Client: An aspartate on the target, an Rrf2 family transcriptional regulator from Bacillota, draws salt bridges from both a lysine and an arginine of the starting antibody Fv.

Target: MRFSTRATYGLRLCFLIAIAPDKVSLQTLSKQTGHSEKYLEQLIGMLRRGGIVTSKRGAGGGYSLSRPASEITLRDMLVALEDNIDITDCASGSCSDNYCPNKKIFSYLHREIDKLLTSFTLEDMVNEYKCY

Starting Fv: VH: DVQLQESGPSLVKPSQTLSLTCSVTGDSFSRGTWSWIRKFPGNRLEYMGYVWTEDNTYYNPSLKSRISITRDTSKNQYYLDLNSVTTEDTATYYCANLGSGYWGQGTLVTVSA VL: DIVLTQSPATLSVTPGNSVSLSCRASQSVELRLHWYQQKSHESPRLLIKAAFRRASGIPSRFSGSGSGTDFTLSINSVETEDFGMYFCQQSYTRNPTFGGGTKLEIK

Structure prediction before any mutation:
Amino acid sequence: MRFSTRATYGLRLCFLIAIAPDKVSLQTLSKQTGHSEKYLEQLIGMLRRGGIVTSKRGAGGGYSLSRPASEITLRDMLVALEDNIDITDCASGSCSDNYCPNKKIFSYLHREIDKLLTSFTLEDMVNEYKCY
Amino acid sequence: DVQLQESGPSLVKPSQTLSLTCSVTGDSFSRGTWSWIRKFPGNRLEYMGYVWTEDNTYYNPSLKSRISITRDTSKNQYYLDLNSVTTEDTATYYCANLGSGYWGQGTLVTVSA
Amino acid sequence: DIVLTQSPATLSVTPGNSVSLSCRASQSVELRLHWYQQKSHESPRLLIKAAFRRASGIPSRFSGSGSGTDFTLSINSVETEDFGMYFCQQSYTRNPTFGGGTKLEIK
């Protein structure tokens, strides 16, 4: 299983927004990541539509989390950044083959991955950062 | 590492305001939700509320009319004010960051005439 | 509010034996159920996060399982330092709630 570079960069962006003491500007995020403001605006757009990030205009404006980091799961962030987080169509229940032995195994794997993705929060990521 | 410590009076009279301070050391105060929890005699735990970033707070509905949680980022402290206390507010008060599992050592506050 | 019901209220065990502690939620909390230990004169100590994730520094004899409404904390081969109170706590809603606790005591 491999997540897109979009997801990888988007998760890093969530982390940077979470550790900021206040709202953070697009310019600041661009300096911290080395990515263009245009590219970051696309990622932020996905995160806003997914209910992860909110924005405020004007002086003292910028981006912040829409809710506490402890309420934002890894699954929430990946769903906002990826088109599809299922490993196969069979795992999501889209498979029409009623006799496929792989359907049972993939359904189990899907549930276990979903459980893991739901068990981690953005707050966990922030707390684990101190180990580096 | 993050350390939390409660401070304030151990005895408060009925109808007064109970005011406690939590001092946070070790790491950035501004990253998480900073909570107050109390433990009544008989080991019942009650979540009181949190302060998040800026003026974002949450209060337990059972306390909503009496409670205020505020912070001072420059001092790395946050505060509990509980108004109009009664003997039923006698408890051990903890400050905590529940997401990280860091708790203060607790302070017993007795409400008595 | 989500009510968490812990059972049994008290559990007496001889060191070396294994025990299971139960926490039942009044509605689904998915995996957002956490376990704490509190010994006399100490603050609560996080044992298990998100139903099954052992916190840093917690011995492997502690494990958690369950999802939705029914959760279990298991302690294999109880040691003398394990006696004390155990609480479950949900973080599914903005108003976290705690169970009434299970006292683990020496038989």

Consultant: All structures and binding outcomes here are computed, not measured. Numbering is sequential along each chain, and residues without a heavy-chain or light-chain label are the target's.

Client: Does leucine in place of heavy-chain Ser100 and light-chain Phe52, with serine in place of light-chain Arg53, cost any binding?

Consultant: Yes, predicted binding is lost. Light-chain Phe52 packs on Lys115, Leu116 and Ser119, while light-chain Arg53 salt-bridges Asp124, which serine cannot do. The mutant has no reliable pose.

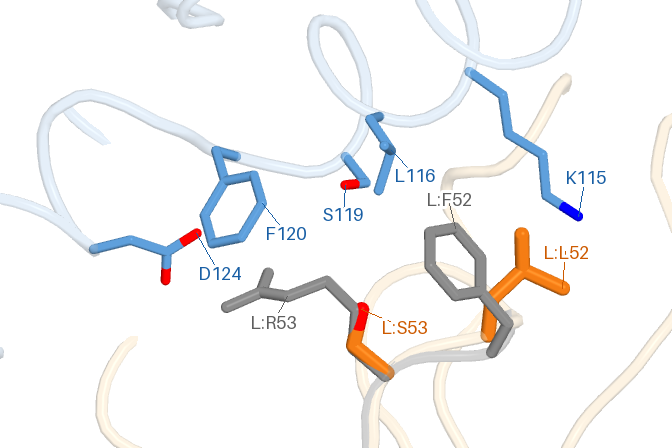
Light-chain Leu52 and Ser53, overlaid on the earlier pose near Lys115, Ser119 and Asp124, with old side chains gray, new ones orange and target residues blue. These views use one predicted model apiece and draw its polar contacts as dashes; the text follows the consensus of the predictions, so the two can differ.

Client: Should arginine in place of heavy-chain Gly99, with phenylalanine in place of light-chain Arg53, be avoided?

Consultant: Yes, predicted binding drops. The pose is uncertain, but phenylalanine has no charge to offer Asp124, and arginine may crowd the spot where glycine grazes Glu123 and Asn127.

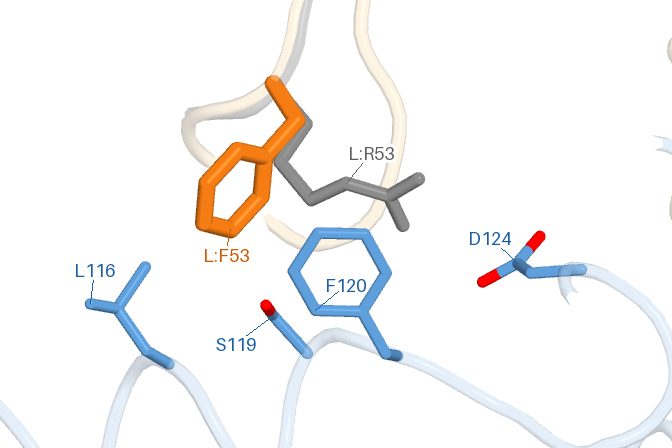
Light-chain Phe53, overlaid on the earlier pose near Phe120 and Asp124.

Client: Does threonine in place of heavy-chain Ser30, with glutamine in place of light-chain Arg32, make a stronger partner?

Consultant: No, a weaker one is predicted, with no dependable pose. The serine only brushes Pro21, and the arginine Ser70, Glu71 and Thr73, so contacts explain little.

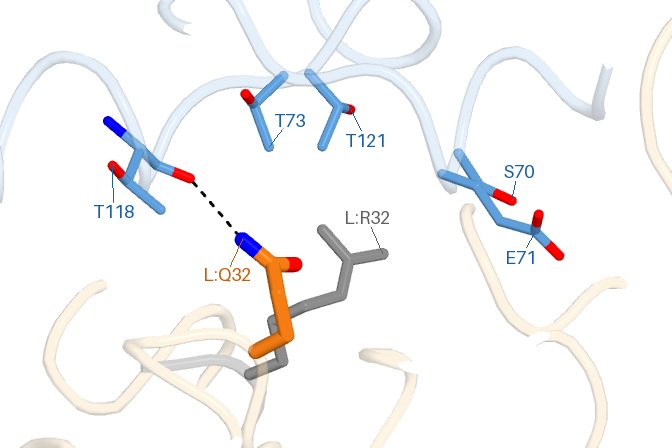
Light-chain Gln32 with Ser70, Glu71 and Thr73.

Client: Does aspartate in place of heavy-chain Thr33, with asparagine in place of light-chain Leu31, cost anything?

Consultant: No, it gains predicted binding and becomes the running best. Both keep their packing, on Pro68 and Lys115 respectively, and add hydrogen bonds: aspartate to Ser70, asparagine to Thr118 and the Lys115 backbone. These may outweigh the aspartate's closeness to Glu123 and a lost salt bridge between heavy-chain Asp27 and Lys130.

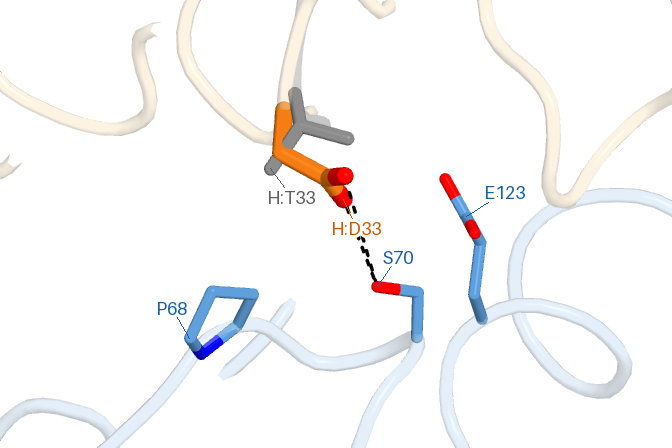
Heavy-chain Asp33 with Pro68, Ser70 and Glu123.

Client: Should we avoid arginine in place of heavy-chain Gly32, with tyrosine in place of light-chain Pro96?

Consultant: No, it boosts predicted binding, and both carry forward. Neither old residue has a steady contact. The arginine salt-bridges Glu123 and hydrogen-bonds Asn127, probably mattering more than the tyrosine's faint contact with Glu71.

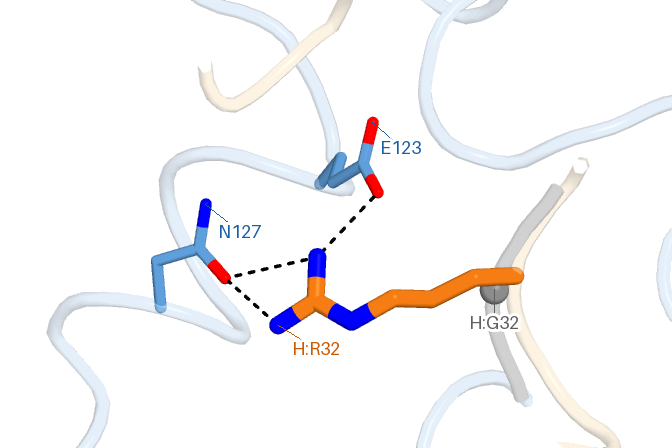
Heavy-chain Arg32 with Glu123 and Asn127.

Client: Could you check whether isoleucine in place of heavy-chain Phe29, methionine in place of light-chain Ala55 and lysine in place of light-chain Arg94 give a stronger partner?

Consultant: Yes, a stronger one is predicted, and it becomes the running best. Contacts don't say why: the first two positions have no steady ones, and lysine skims Glu71 as arginine does.

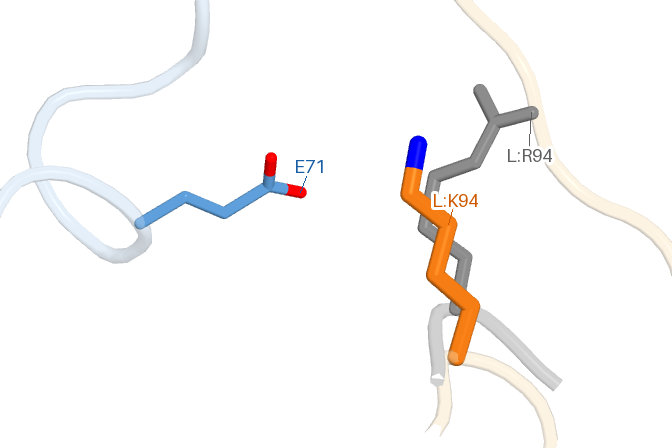
Light-chain Lys94 with Glu71.

Client: In the heavy chain, is there a cost to valine in place of Arg31, leucine in place of Trp52 and arginine in place of Gly99?

Consultant: Yes, much predicted binding is lost, and the pose is unreliable. Heavy-chain Arg31 hydrogen-bonds the Ile19 backbone, which valine's side chain cannot do. Heavy-chain Trp52 spans Leu65 through Pro68, a surface leucine may be too small to cover.

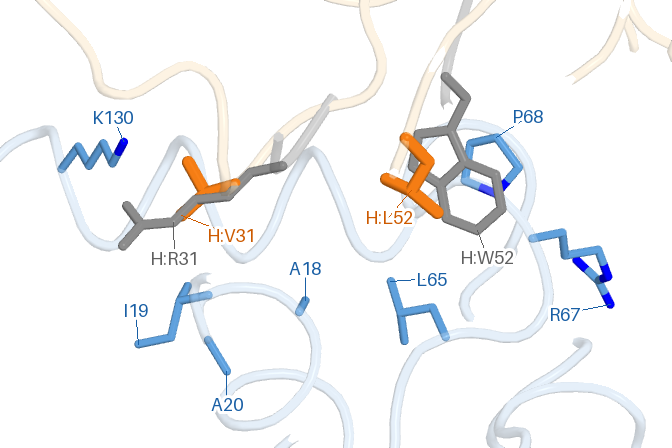
Heavy-chain Val31 and Leu52 with Ile19, Leu65, Arg67 and Pro68.

Client: Should histidine in place of heavy-chain Ser100, threonine in place of heavy-chain Tyr102 and tyrosine in place of light-chain Arg32 be avoided?

Consultant: Yes, predicted binding drops sharply. The serine hydrogen-bonds Glu123 and Asn127, whereas histidine only rests against Asn127, and the pose shifts. The other two positions have marginal contacts at most.

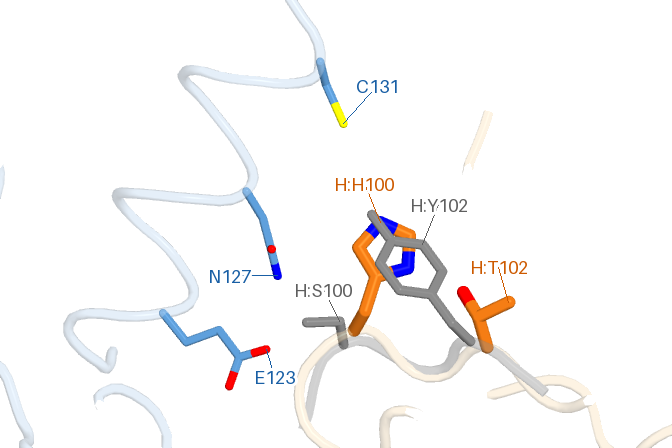
Heavy-chain His100 and Thr102 with Glu123 and Asn127.

Client: Do phenylalanine in place of heavy-chain Asn56, leucine in place of heavy-chain Tyr102 and threonine in place of light-chain Arg53 make a stronger partner?

Consultant: No, a far weaker one is predicted. Phenylalanine adds packing on Arg67 and Pro68, but threonine gives up the Asp124 salt bridge and the hydrogen bond to the Ser119 backbone. Light-chain Asn31 also loses its hydrogen bonds.

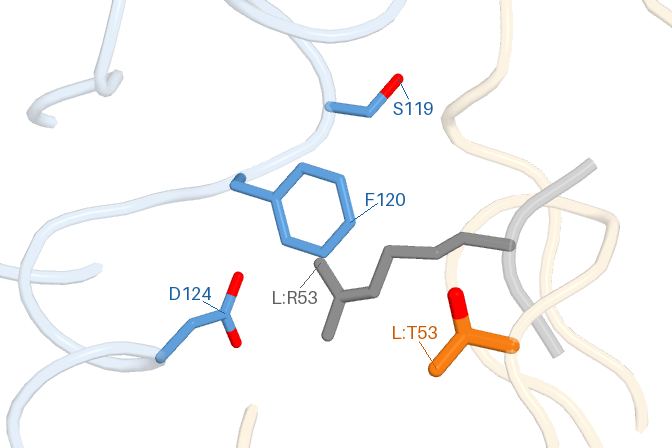
Light-chain Thr53 with Ser119, Phe120 and Asp124.

Client: Does asparagine in place of heavy-chain Asp33, with lysine in place of light-chain Arg53, cost anything?

Consultant: Yes, predicted binding is lost. Contacts don't account for it: lysine keeps the arginine's interactions, and asparagine keeps Pro68 and Ser70 while removing a like charge near Glu123.

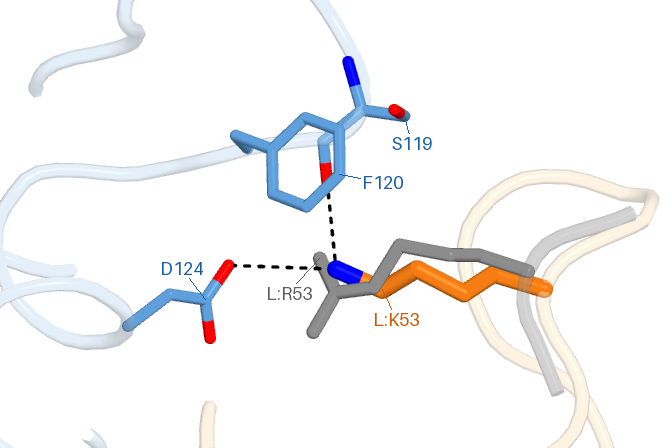
Light-chain Lys53 with Ser119, Phe120 and Asp124.

Client: Should we avoid isoleucine in place of heavy-chain Arg31, glycine in place of heavy-chain Thr53 and proline in place of light-chain Asn95?

Consultant: No, predicted binding rises, and all three carry forward. Isoleucine keeps hydrophobic packing on Ile19 without the backbone hydrogen bond. The other two make no steady contact, but heavy-chain Ser30 now packs on Pro21 and heavy-chain Glu54 salt-bridges Lys23, despite nearing Asp22. The loops may settle better.

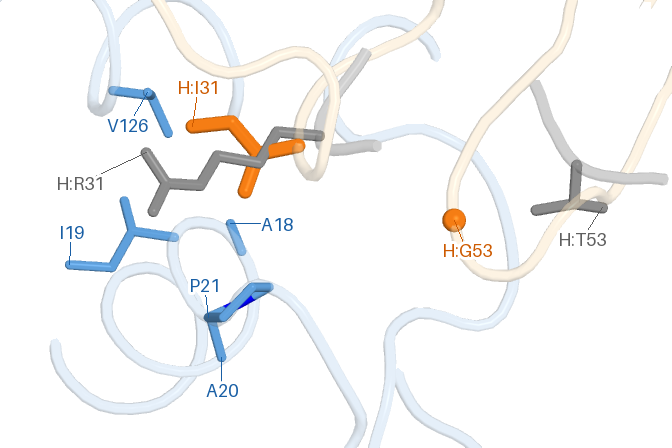
Heavy-chain Ile31 and Gly53 with Ile19 and Pro21.

Client: Do phenylalanine in place of heavy-chain Trp52, tyrosine in place of light-chain Asn31 and histidine in place of light-chain Tyr96 give a stronger partner?

Consultant: No, a weaker one is predicted. The smaller phenylalanine ring loses Ser66, and the new tyrosine trades hydrogen bonds for packing on Lys115. Glu71 loses hydrogen bonds from both light-chain Tyr96 and heavy-chain Tyr50.

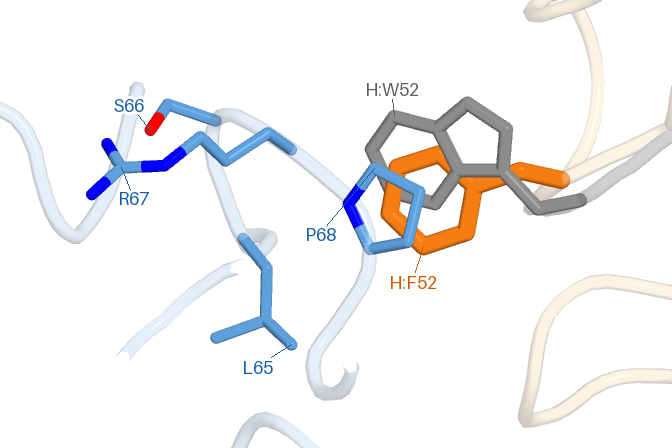
Heavy-chain Phe52 with Leu65, Ser66, Arg67 and Pro68.

Client: Does aspartate in place of heavy-chain Asn97, with arginine in place of light-chain Lys49, cost any binding?

Consultant: Yes, the predicted loss is large. A hydrogen bond to Glu123 gives way to a like charge, probably repulsive. At the framework position, arginine stays positive yet misses lysine's salt bridge to Asp124.

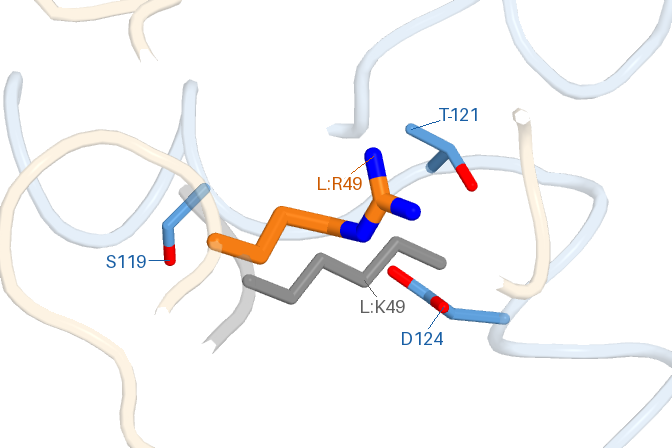
Light-chain Arg49 with Ser119 and Asp124.

Client: Should lysine in place of heavy-chain Asp27, with tryptophan in place of light-chain Asn31, be avoided?

Consultant: No, it boosts predicted binding and becomes the running best. Lysine replaces a salt bridge to Lys130 with hydrogen bonds to the Lys130 and Tyr132 backbones, and packs on Tyr132. Heavy-chain Arg32 reaches that terminal residue's backbone too. Tryptophan exchanges asparagine's hydrogen bonds for packing on Lys115.

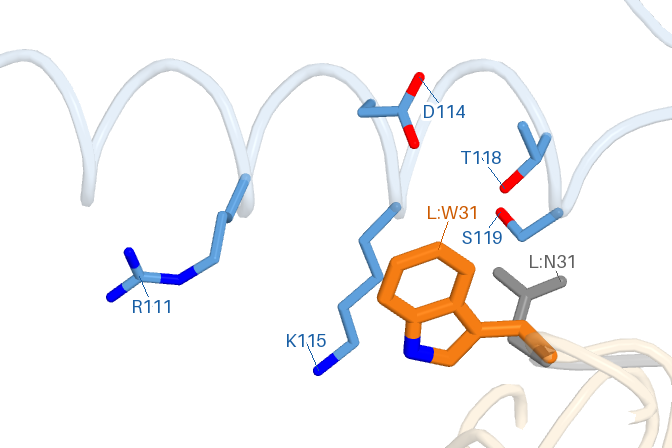
Light-chain Trp31 with Lys115 and Thr118.

Client: In the heavy chain, do valine in place of Ile31 and arginine in place of Ser100 make a stronger partner?

Consultant: No, a much weaker one is predicted. Valine still packs on Ile19, but arginine forfeits serine's hydrogen bonds to Glu123 and Asn127, suggesting that fit matters more than charge here. Heavy-chain Arg32 also lets go of Tyr132.

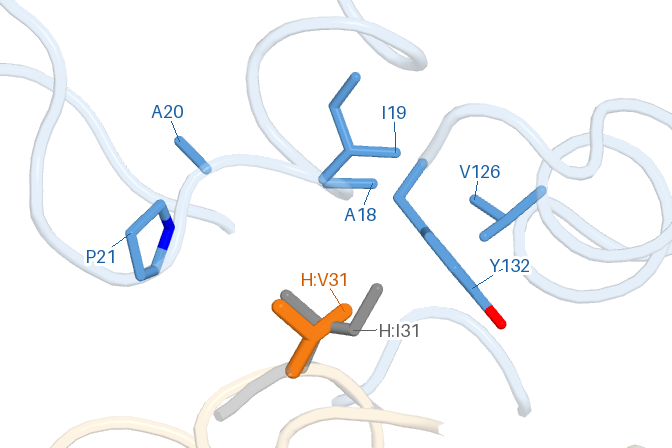
Heavy-chain Val31 with Ile19 and Tyr132.

Client: Again in the heavy chain, does aspartate in place of Lys27, with glycine in place of Ile31, cost anything?

Consultant: Yes, predicted binding falls steeply. Aspartate regains the Lys130 salt bridge, but the hold on Tyr132 goes, and glycine has no side chain to pack on Ile19.

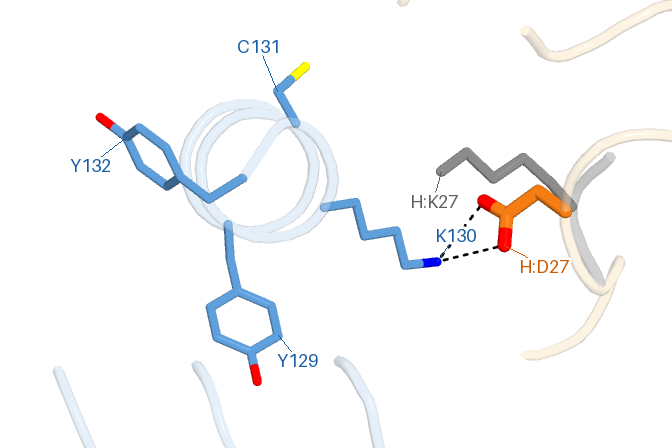
Heavy-chain Asp27 with Lys130 and Tyr132.

Client: Which design is best overall?

Consultant: The mutant that introduces heavy-chain Lys27 and light-chain Trp31. It is predicted to bind far better than the start, with a confidently modelled interface.

Final Fv: VH: DVQLQESGPSLVKPSQTLSLTCSVTGKSISIRDWSWIRKFPGNRLEYMGYVWGEDNTYYNPSLKSRISITRDTSKNQYYLDLNSVTTEDTATYYCANLGSGYWGQGTLVTVSA VL: DIVLTQSPATLSVTPGNSVSLSCRASQSVEWRLHWYQQKSHESPRLLIKAAFRRMSGIPSRFSGSGSGTDFTLSINSVETEDFGMYFCQQSYTKPYTFGGGTKLEIK

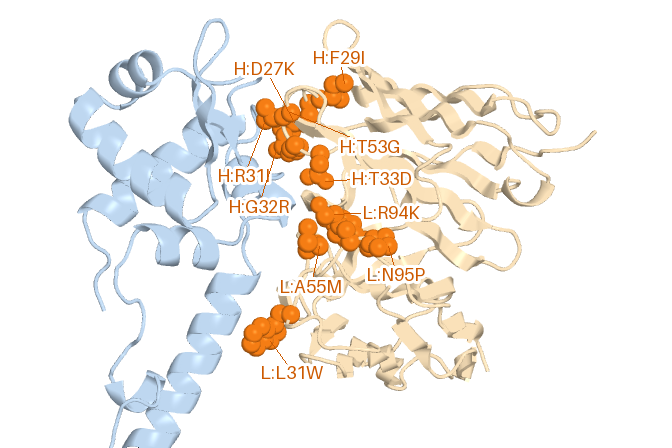
The final complex, with the target pale blue, the binder pale orange and side chains differing from the start as orange spheres.

Client: What does this target want from a binder?

Consultant: The predictions favor positive and hydrogen-bonding side chains at its acidic helix: light-chain Lys49 and Arg53 for Asp124, and heavy-chain Arg32, Asn97 and Ser100 for Glu123 and Asn127. They favor aromatic packing from heavy-chain Trp52 across Leu65 to Pro68, and from light-chain Trp31 and Phe52 around Lys115. Heavy-chain Ile31 covers Ile19, heavy-chain Lys27 holds the C-terminal backbone, heavy-chain Asp33 hydrogen-bonds Ser70, and a tyrosine from each chain hydrogen-bonds Glu71.

Substitutions come in groups, so individual credit is inferred. Still, the predictions disfavor bulk at heavy-chain positions 99 and 100, negative charge at heavy-chain 97, smaller side chains at heavy-chain 52, and replacing either light-chain partner of Asp124, even with another positive residue.